# Mutating a minibinder against small subunit processome component 20 homolog

The surface covered by the binder lay mainly on the N-terminal helices of the target, a mixture of hydrophobic and charged side chains. The target was the small subunit processome component 20 homolog from Cacopsylla melanoneura, possibly just one domain of it, and the binder was a helical miniprotein of 94 residues.

Target sequence: MCFNWLAALAVKLSADELQSIALSALAPLVREMGTTEEKYADIRQAASEAANYYKKRLGSEVYLKLVATLQQRQDVRKAARKKERAQELIKNPQTAAKRKITKQLKRKEQKKKKMEIIKMKNKHKVK

Starting binder: HEERERRERERAKRRIRRLIRFLERVIDILSDSPDRPDRVLVKVLEIIREFLKEMRDDETISARTLFLHMRQMLWFIEDHGPEAFRMFIRFPRQ

A model of the two together, with the target as the first chain:
Amino acid sequence: MCFNWLAALAVKLSADELQSIALSALAPLVREMGTTEEKYADIRQAASEAANYYKKRLGSEVYLKLVATLQQRQDVRKAARKKERAQELIKNPQTAAKRKITKQLKRKEQKKKKMEIIKMKNKHKVK
Amino acid sequence: HEERERRERERAKRRIRRLIRFLERVIDILSDSPDRPDRVLVKVLEIIREFLKEMRDDETISARTLFLHMRQMLWFIEDHGPEAFRMFIRFPRQ
Repeated sequence: MCFNWLAALAVKLSADELQSIALSALAPLVREMGTTEEKYADIRQAASEAANYYKKRLGSEVYLKLVATLQQRQDVRKAARKKERAQELIKNPQTAAKRKITKQLKRKEQKKKKMEIIKMKNKHKVK
Repeated sequence: HEERERRERERAKRRIRRLIRFLERVIDILSDSPDRPDRVLVKVLEIIREFLKEMRDDETISARTLFLHMRQMLWFIEDHGPEAFRMFIRFPRQ
């Protein structure tokens, strides 16, 4: 059940279509297969079962190359998320601790929030 | 336990309905595209949409399982979609 839609992709797409999306389809499967916690054992097994459909369609050599690529990308994304989390804590200390504090926030924080409204206006220009 | 679980499942179902509506809009937009990668994406999104409808209607699926499926589907869509899809998926508007 958990990954049946990914298995359906492996069954229903032509070989060319499958190759074009295989890296992305395997991504969630490889991530779950890499977990070690016992409470996720059923999910790991379900991911492995779905991934076998991709191995059969793509062949072991292509499959292993894709898995290796995904493991490298996941390491890069994990590092990037850690960096973003650290930057978020620095930029919005009251957001991270705020639910506990803040502060009500302290003092003159409201005036500083006016500057962040300017930043929100800038995001609309991109669209 | 069971009341909290029911409340969480209802929250997950609301997000599933929003995701289904989002996918329908994306499918409509991409269905007119002549590009091969967009046609493949439409087929993929149609399959995902049908699974989301099944999960929405299946009362035996836990909230945790619903969120896991949605997260995996969103990761997949993010990898294949332009940056605008990522922003929209993360915080879908009405």

All structures and effects on binding were computed with a model, and none was measured. Each variant was built on the best design so far, the baseline, and compared with it. Mutations were always in the binder, and their contact partners were in the target.

## Val40→Ile, Trp75→Phe and Arg93→Asn

Val40 sat in helix 2, Trp75 in helix 3 and Arg93 in the terminal loop. Their contacts were unknown because the starting design could not be placed reliably on the target. The predicted effect was neutral, and the start remained the baseline. The variant was no easier to place, so it revealed little about these side chains.

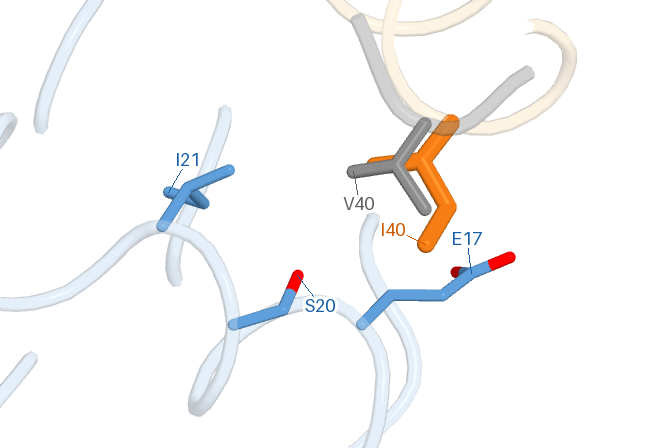
Val40→Ile, with the old side chain in gray, the new one in orange and target Glu17, Ser20 and Ile21 in blue. Each close-up shows one of several predicted models, with close polar atoms joined by dashes; the text goes by what most predictions agree on, which may be fewer bonds.

## Phe51→Val, Met55→Glu and His80→Phe

Phe51 and Met55 in helix 2 and His80 in helix 3 likewise had no assignable partners. This variant came out ahead in the prediction and became the baseline. Val51 lay against target Asn4 and Trp5, Glu55 hydrogen-bonded to that asparagine, and Phe80 rested on target Ile21. Hydrophobic contacts from both helices, with a directional hydrogen bond, probably helped settle the binder, though no single mutation could be credited.

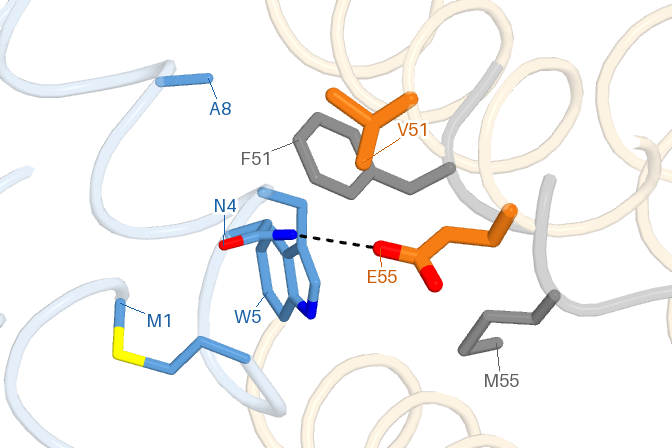
Phe51→Val and Met55→Glu beside target Met1, Asn4, Trp5 and Ala8.

## Phe76→Leu, Asp79→Glu and Phe80→Trp

Along helix 3, Phe76 contacted target Trp5, Ser24 and Ala25, Asp79 formed a salt bridge with target Arg73, and Phe80 met target Ile21. The predicted effect was strongly negative. The binder no longer had a dependable position. Since the mutations preserved charge and broad hydrophobic character, this face may have been sensitive to side-chain shape.

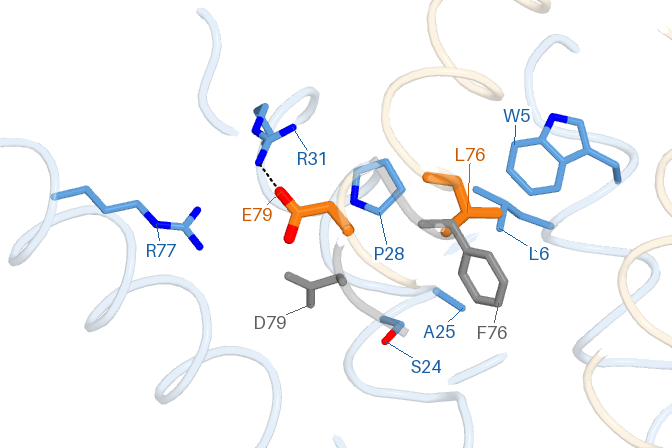
Phe76→Leu and Asp79→Glu near target Trp5, Ser24, Ala25 and Pro28.

## Glu55→His, His69→Ala, Phe76→His and Phe80→Gly

Glu55 hydrogen-bonded to target Asn4, while His69 in helix 3 bonded to the backbone of target Cys2 and touched Trp5. Phe76 and Phe80 covered target Trp5, Ile21, Ser24 and Ala25 between them. The variant fell far behind in the prediction. It could not be docked with confidence, plausibly because one phenyl ring had turned polar and the other had gone.

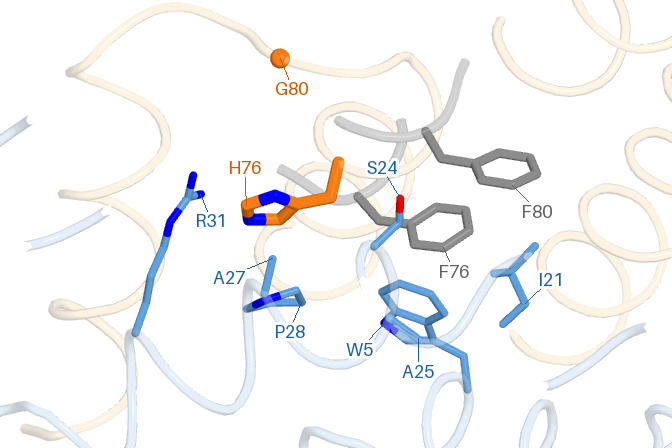
Phe76→His and Phe80→Gly, overlaid on the earlier pose, with target Trp5, Ile21, Ser24 and Ala25.

## Leu68→Val and Phe76→Tyr

Leu68 in helix 3 spanned target Cys2 and Ile43, and Phe76 sat against target Trp5, Ser24 and Ala25. The predicted effect was large and negative, and the binding mode became uncertain. Tyrosine may have brought a hydroxyl into a site that could not accommodate it, or valine, shorter and less suited to helices, may have served poorly at 68.

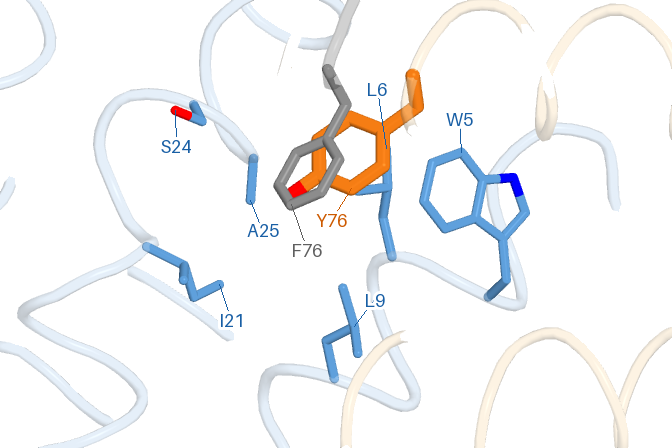
Phe76→Tyr among target Trp5, Leu9, Ile21, Ser24 and Ala25.

## Ile47→Val and His69→Gly

Ile47 in helix 2 touched target Ala8, Leu9, Lys12 and Leu13. His69 lay against target Cys2 and Trp5, hydrogen-bonding to the cysteine's backbone. Trimming both put the variant far ahead in the prediction, and it became the baseline.

Val47 kept every partner except Leu13, while Gly69 only grazed Cys2 and Trp5. The binder moved, separating its Val51 from target Asn4 and its Trp75 from target Pro28 and Arg31. Lost contacts hardly explained a gain, but removing bulk at either position may have let the helices seat more comfortably.

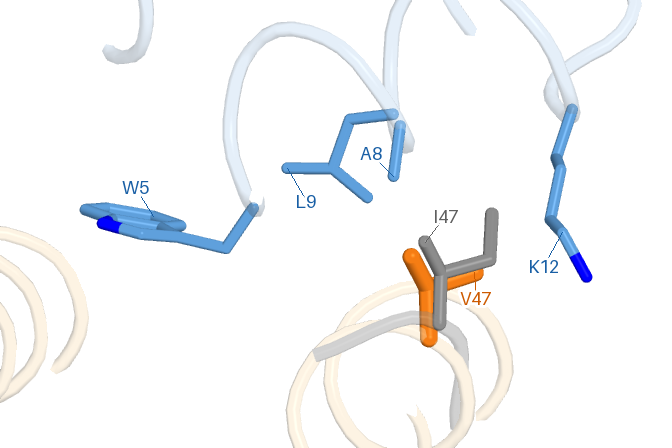
Ile47→Val, with the old binder overlaid on the new pose, beside target Trp5, Ala8, Leu9 and Lys12.

## Ile29→Met and Lys43→Glu

Ile29 in helix 1 had no consistent partner, whereas Lys43 in helix 2 ran along target Leu13 and formed a salt bridge with target Glu17. The predicted effect was sharply negative. No reliable placement survived. The charge reversal was the likelier cause, since it would have set two carboxylates against each other.

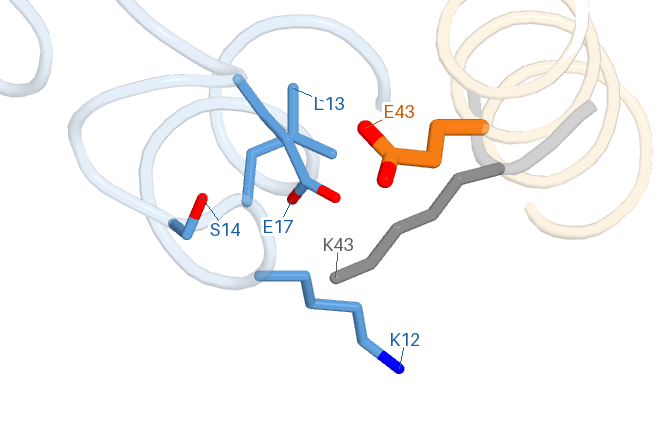
Lys43→Glu, overlaid on the earlier pose, near target Lys12, Leu13, Ser14 and Glu17.

## Met73→Val and Glu78→Arg

In helix 3, Met73 leaned on target Trp5 and Glu78 made no lasting contact. This pair came out behind in the prediction. The binder shifted, with Val73 still touching Trp5 and Arg78 finding no partner. A short, branched side chain perhaps fitted the indole ring less well than flexible methionine.

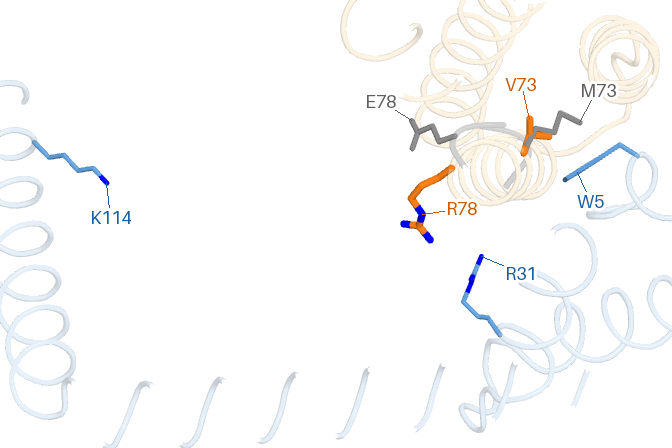
Met73→Val and Glu78→Arg with target Trp5, Arg31 and Lys114.

## Ile29→Val, Ile48→Leu, Glu55→Gln and Leu68→Ile

Ile48 in helix 2 contacted target Trp5, and Ile29 had no regular partner. Glu55 by now only brushed target Met1 and Asn4, as Leu68 did Cys2 and Ile43. The predicted effect was negative. Leu48 still met Trp5, Gln55 grazed only Met1, and Ile68 rested on Cys2 alone. These small differences offered no clear explanation.

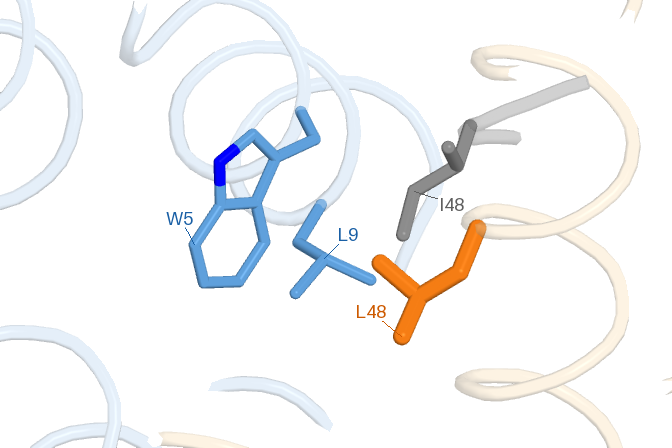
Ile48→Leu beside target Trp5 and Leu9.

## Arg25→Tyr and Phe76→Met

Arg25 in helix 1 did not steadily engage the target, while Phe76 bridged target Trp5, Ser24 and Ala25. The prediction left this variant far behind. In the altered pose, Met76 reached Trp5 and Ser24 but missed Ala25, and Tyr25 stayed unengaged. Leucine, histidine, tyrosine and methionine at 76 had all accompanied large losses, suggesting a preference for a flat, nonpolar ring, although none was tested alone.

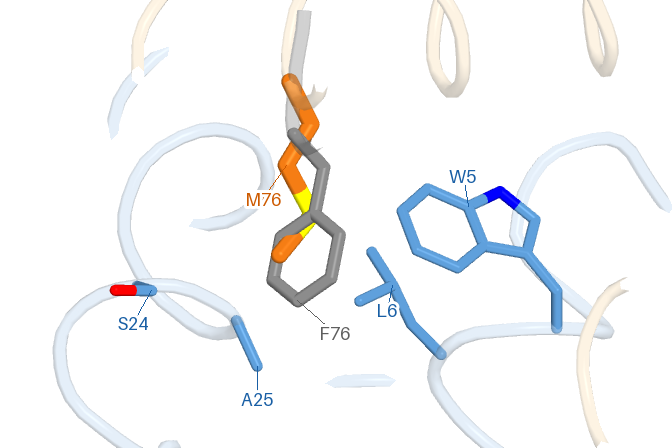
Phe76→Met against target Trp5, Leu6, Ser24 and Ala25.

## Met73→Phe and Ile89→Val

Met73 touched target Trp5, and Ile89 in helix 4 had no stable contact. The predicted effect was strongly negative. Phe73 also met Trp5, but the binder moved, bringing its Trp75 onto target Arg31. Taken with the valine result, this suggested that methionine's adaptable shape mattered more than hydrophobic bulk.

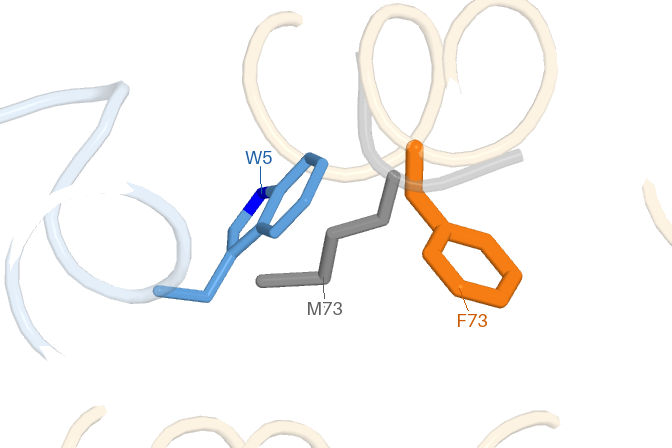
Met73→Phe beside target Trp5, with the old binder overlaid on the new pose.

## Arg18→Tyr, Thr65→Asp, Gln72→Asn and Phe88→Met

In helix 3, Thr65 touched target Met1 and Cys2, while Gln72 lay on target Phe3 and hydrogen-bonded to Glu32. Arg18 in helix 1 and Phe88 in helix 4 lacked steady partners. The predicted effect was positive, and all four mutations were carried forward.

Asn72 now rested on target Pro28 and hydrogen-bonded to Arg31, Asp65 kept Cys2, and Tyr18 and Met88 remained unengaged. As the binder resettled, its Val51 regained target Asn4 and its Asp79 hydrogen-bonded to target Ser24. The rearranged polar contacts may have supplied the gain, but the mutations' separate shares were unknown.

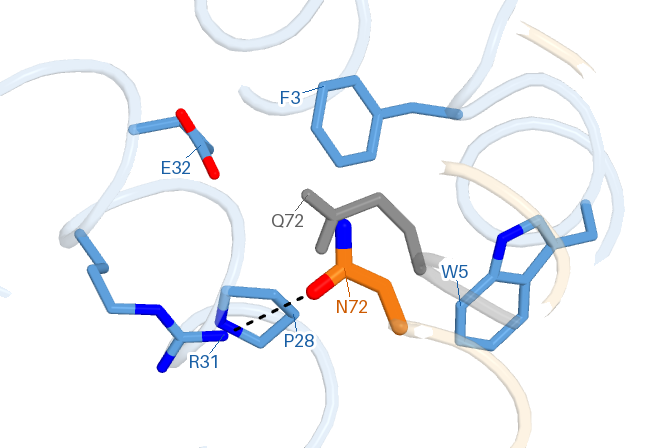
Gln72→Asn among target Phe3, Trp5, Pro28, Arg31 and Glu32.

## Ile29→Arg and Ile48→Phe

Ile29 still had no consistent contact, and Ile48 sat against target Trp5. The variant came out far behind in the prediction. Arg29 found no partner, and although Phe48 retained Trp5, the pose changed and binder Asn72 lost its bond to target Arg31. The larger ring may have displaced the binder, or arginine may have disturbed its fold.

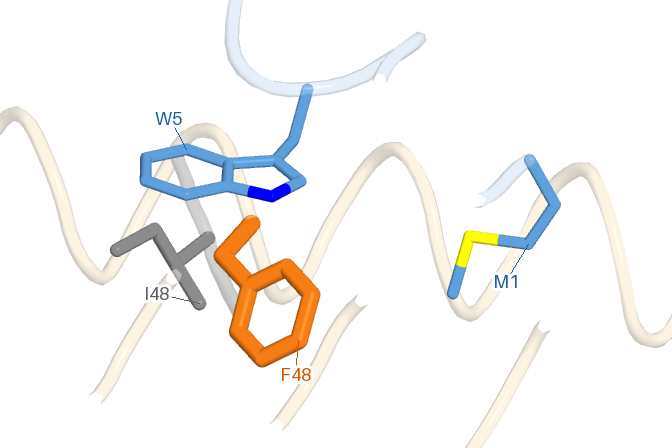
Ile48→Phe near target Met1 and Trp5.

## Leu23→Phe and Asp28→Arg

Neither Leu23 nor Asp28, both in helix 1, made lasting contact with the target. The variant came out level in the prediction and was not kept. The new side chains were equally uninvolved, which probably explained the indifference. A shift allowed the backbone of binder Gly69 to hydrogen-bond to target Trp5, without evident benefit.

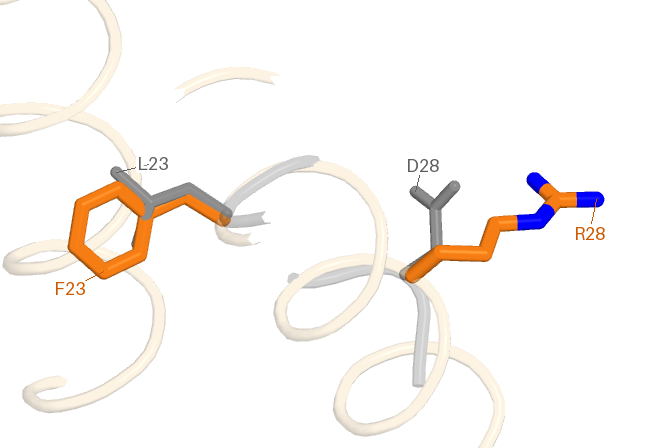
Leu23→Phe and Asp28→Arg, with no target residue near enough to show.

## Arg15→Tyr, Lys43→Asp, Met88→Val and Pro92→Glu

Lys43 touched target Leu13 and paired with Glu17. Arg15 in helix 1 grazed target Met120, Pro92 in the terminal loop met target Lys121, and Met88 had no steady partner. The predicted effect was heavily negative.

Asp43 placed its negative charge near Glu17, while the other new residues held no contacts. The binder moved, gaining the bond from Gly69 to target Trp5 but losing that from Asn72 to target Arg31. As with glutamate at 43, trading a salt bridge for repulsion seemed the likeliest cause.

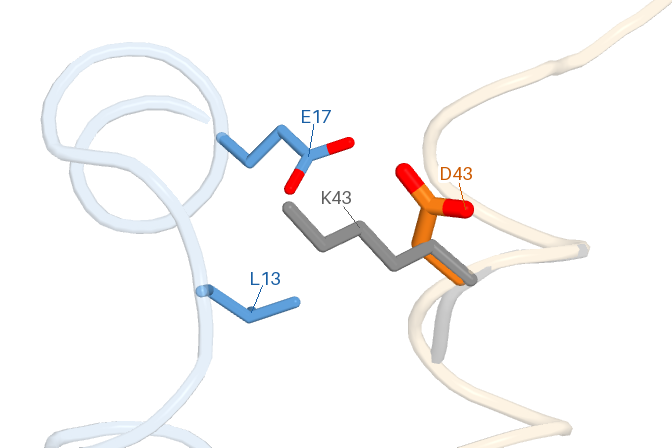
Lys43→Asp beside target Leu13 and Glu17, with the old binder overlaid on the new pose.

## Val47→Ile, Ile48→Phe and Trp75→Asp

Val47 contacted target Ala8, Leu9 and Lys12, Ile48 met target Trp5, and Trp75 lay on target Arg31. In the prediction, this variant landed far behind. Ile47 added target Leu13 and Phe48 added Leu9, but Asp75 lost hold of Arg31. Binder Gly69 gained its backbone bond to Trp5, while Val51, Asn72 and Asp79 lost their respective links to target Asn4, Arg31 and Ser24. Extra bulk on helix 2 may have levered the interface apart, and losing the tryptophan could also have contributed.

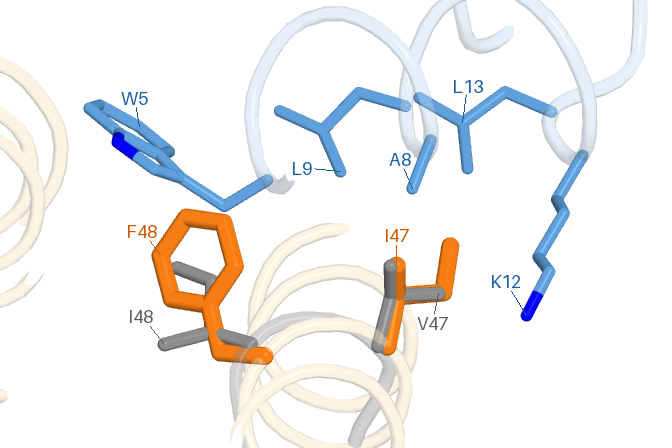
Val47→Ile and Ile48→Phe against target Trp5, Ala8, Leu9, Lys12 and Leu13.

## Arg86→Glu and Arg90→Phe

Both arginines sat in helix 4 without persistent target contacts. The predicted effect was neutral, and the baseline stood. Despite a shift in pose, neither Glu86 nor Phe90 found a partner, suggesting that these positions contributed little to the interface.

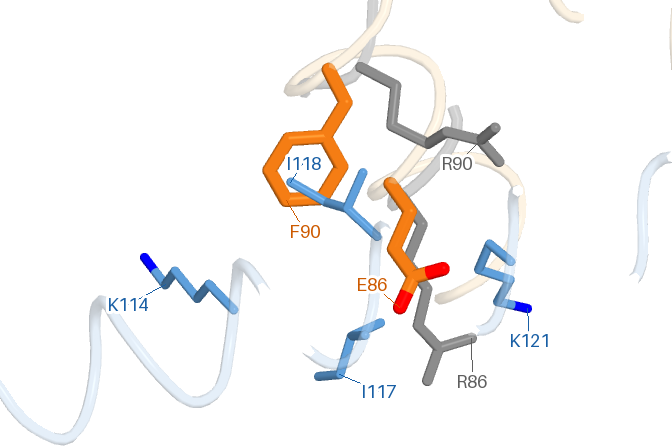
Arg86→Glu and Arg90→Phe, with the old binder overlaid on the new pose, near target Lys114, Ile117, Ile118 and Lys121.

## The resulting design

The best design carried Arg18→Tyr, Ile47→Val, Phe51→Val, Met55→Glu, Thr65→Asp, His69→Gly, Gln72→Asn, His80→Phe and Phe88→Met. It came out far ahead of the start in the prediction, with a confidently modelled interface.

Final binder: HEERERRERERAKRRIRYLIRFLERVIDILSDSPDRPDRVLVKVLEVIREVLKEERDDETISARDLFLGMRNMLWFIEDFGPEAFRMMIRFPRQ

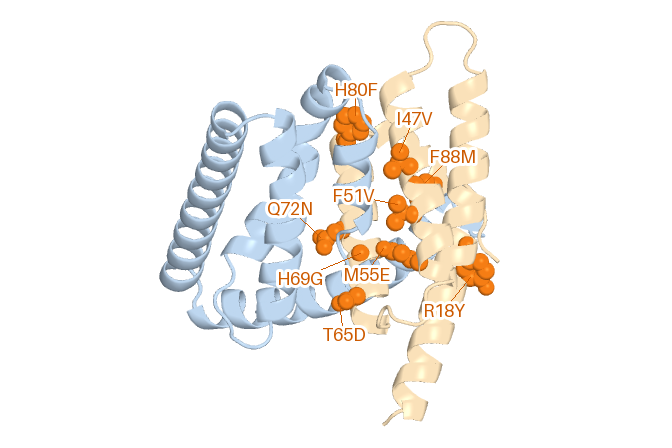
The whole final complex, with the target in pale blue, the binder in pale orange and side chains that differ from the start as orange spheres.

## What the predictions favored

Binder helices 2 and 3 carried the interface, surrounding target Trp5 with Ile48, Val51, Met73 and Phe76. The predictions favored branched aliphatic residues at 48 and 51, flexible methionine at 73 and a plain phenyl ring at 76, with another at 80 over target Ile21. They also preferred the small pair Val47 and Gly69, even at the cost of some contacts.

Around this core, the favored design held a positive charge at 43 opposite target Glu17 and a salt bridge from Arg64 to target Asp42, the latter never tested. Glu55, Asn72 and Asp79 hydrogen-bonded to target Asn4, Arg31 and Ser24, respectively, and Trp75 lay against the same arginine.

The predictions argued against an acidic residue at 43, phenylalanine at 48 or 73, and every replacement tried for Phe76. Because mutations always came in groups, these preferences remained inferences, best supported where different variants pointed the same way.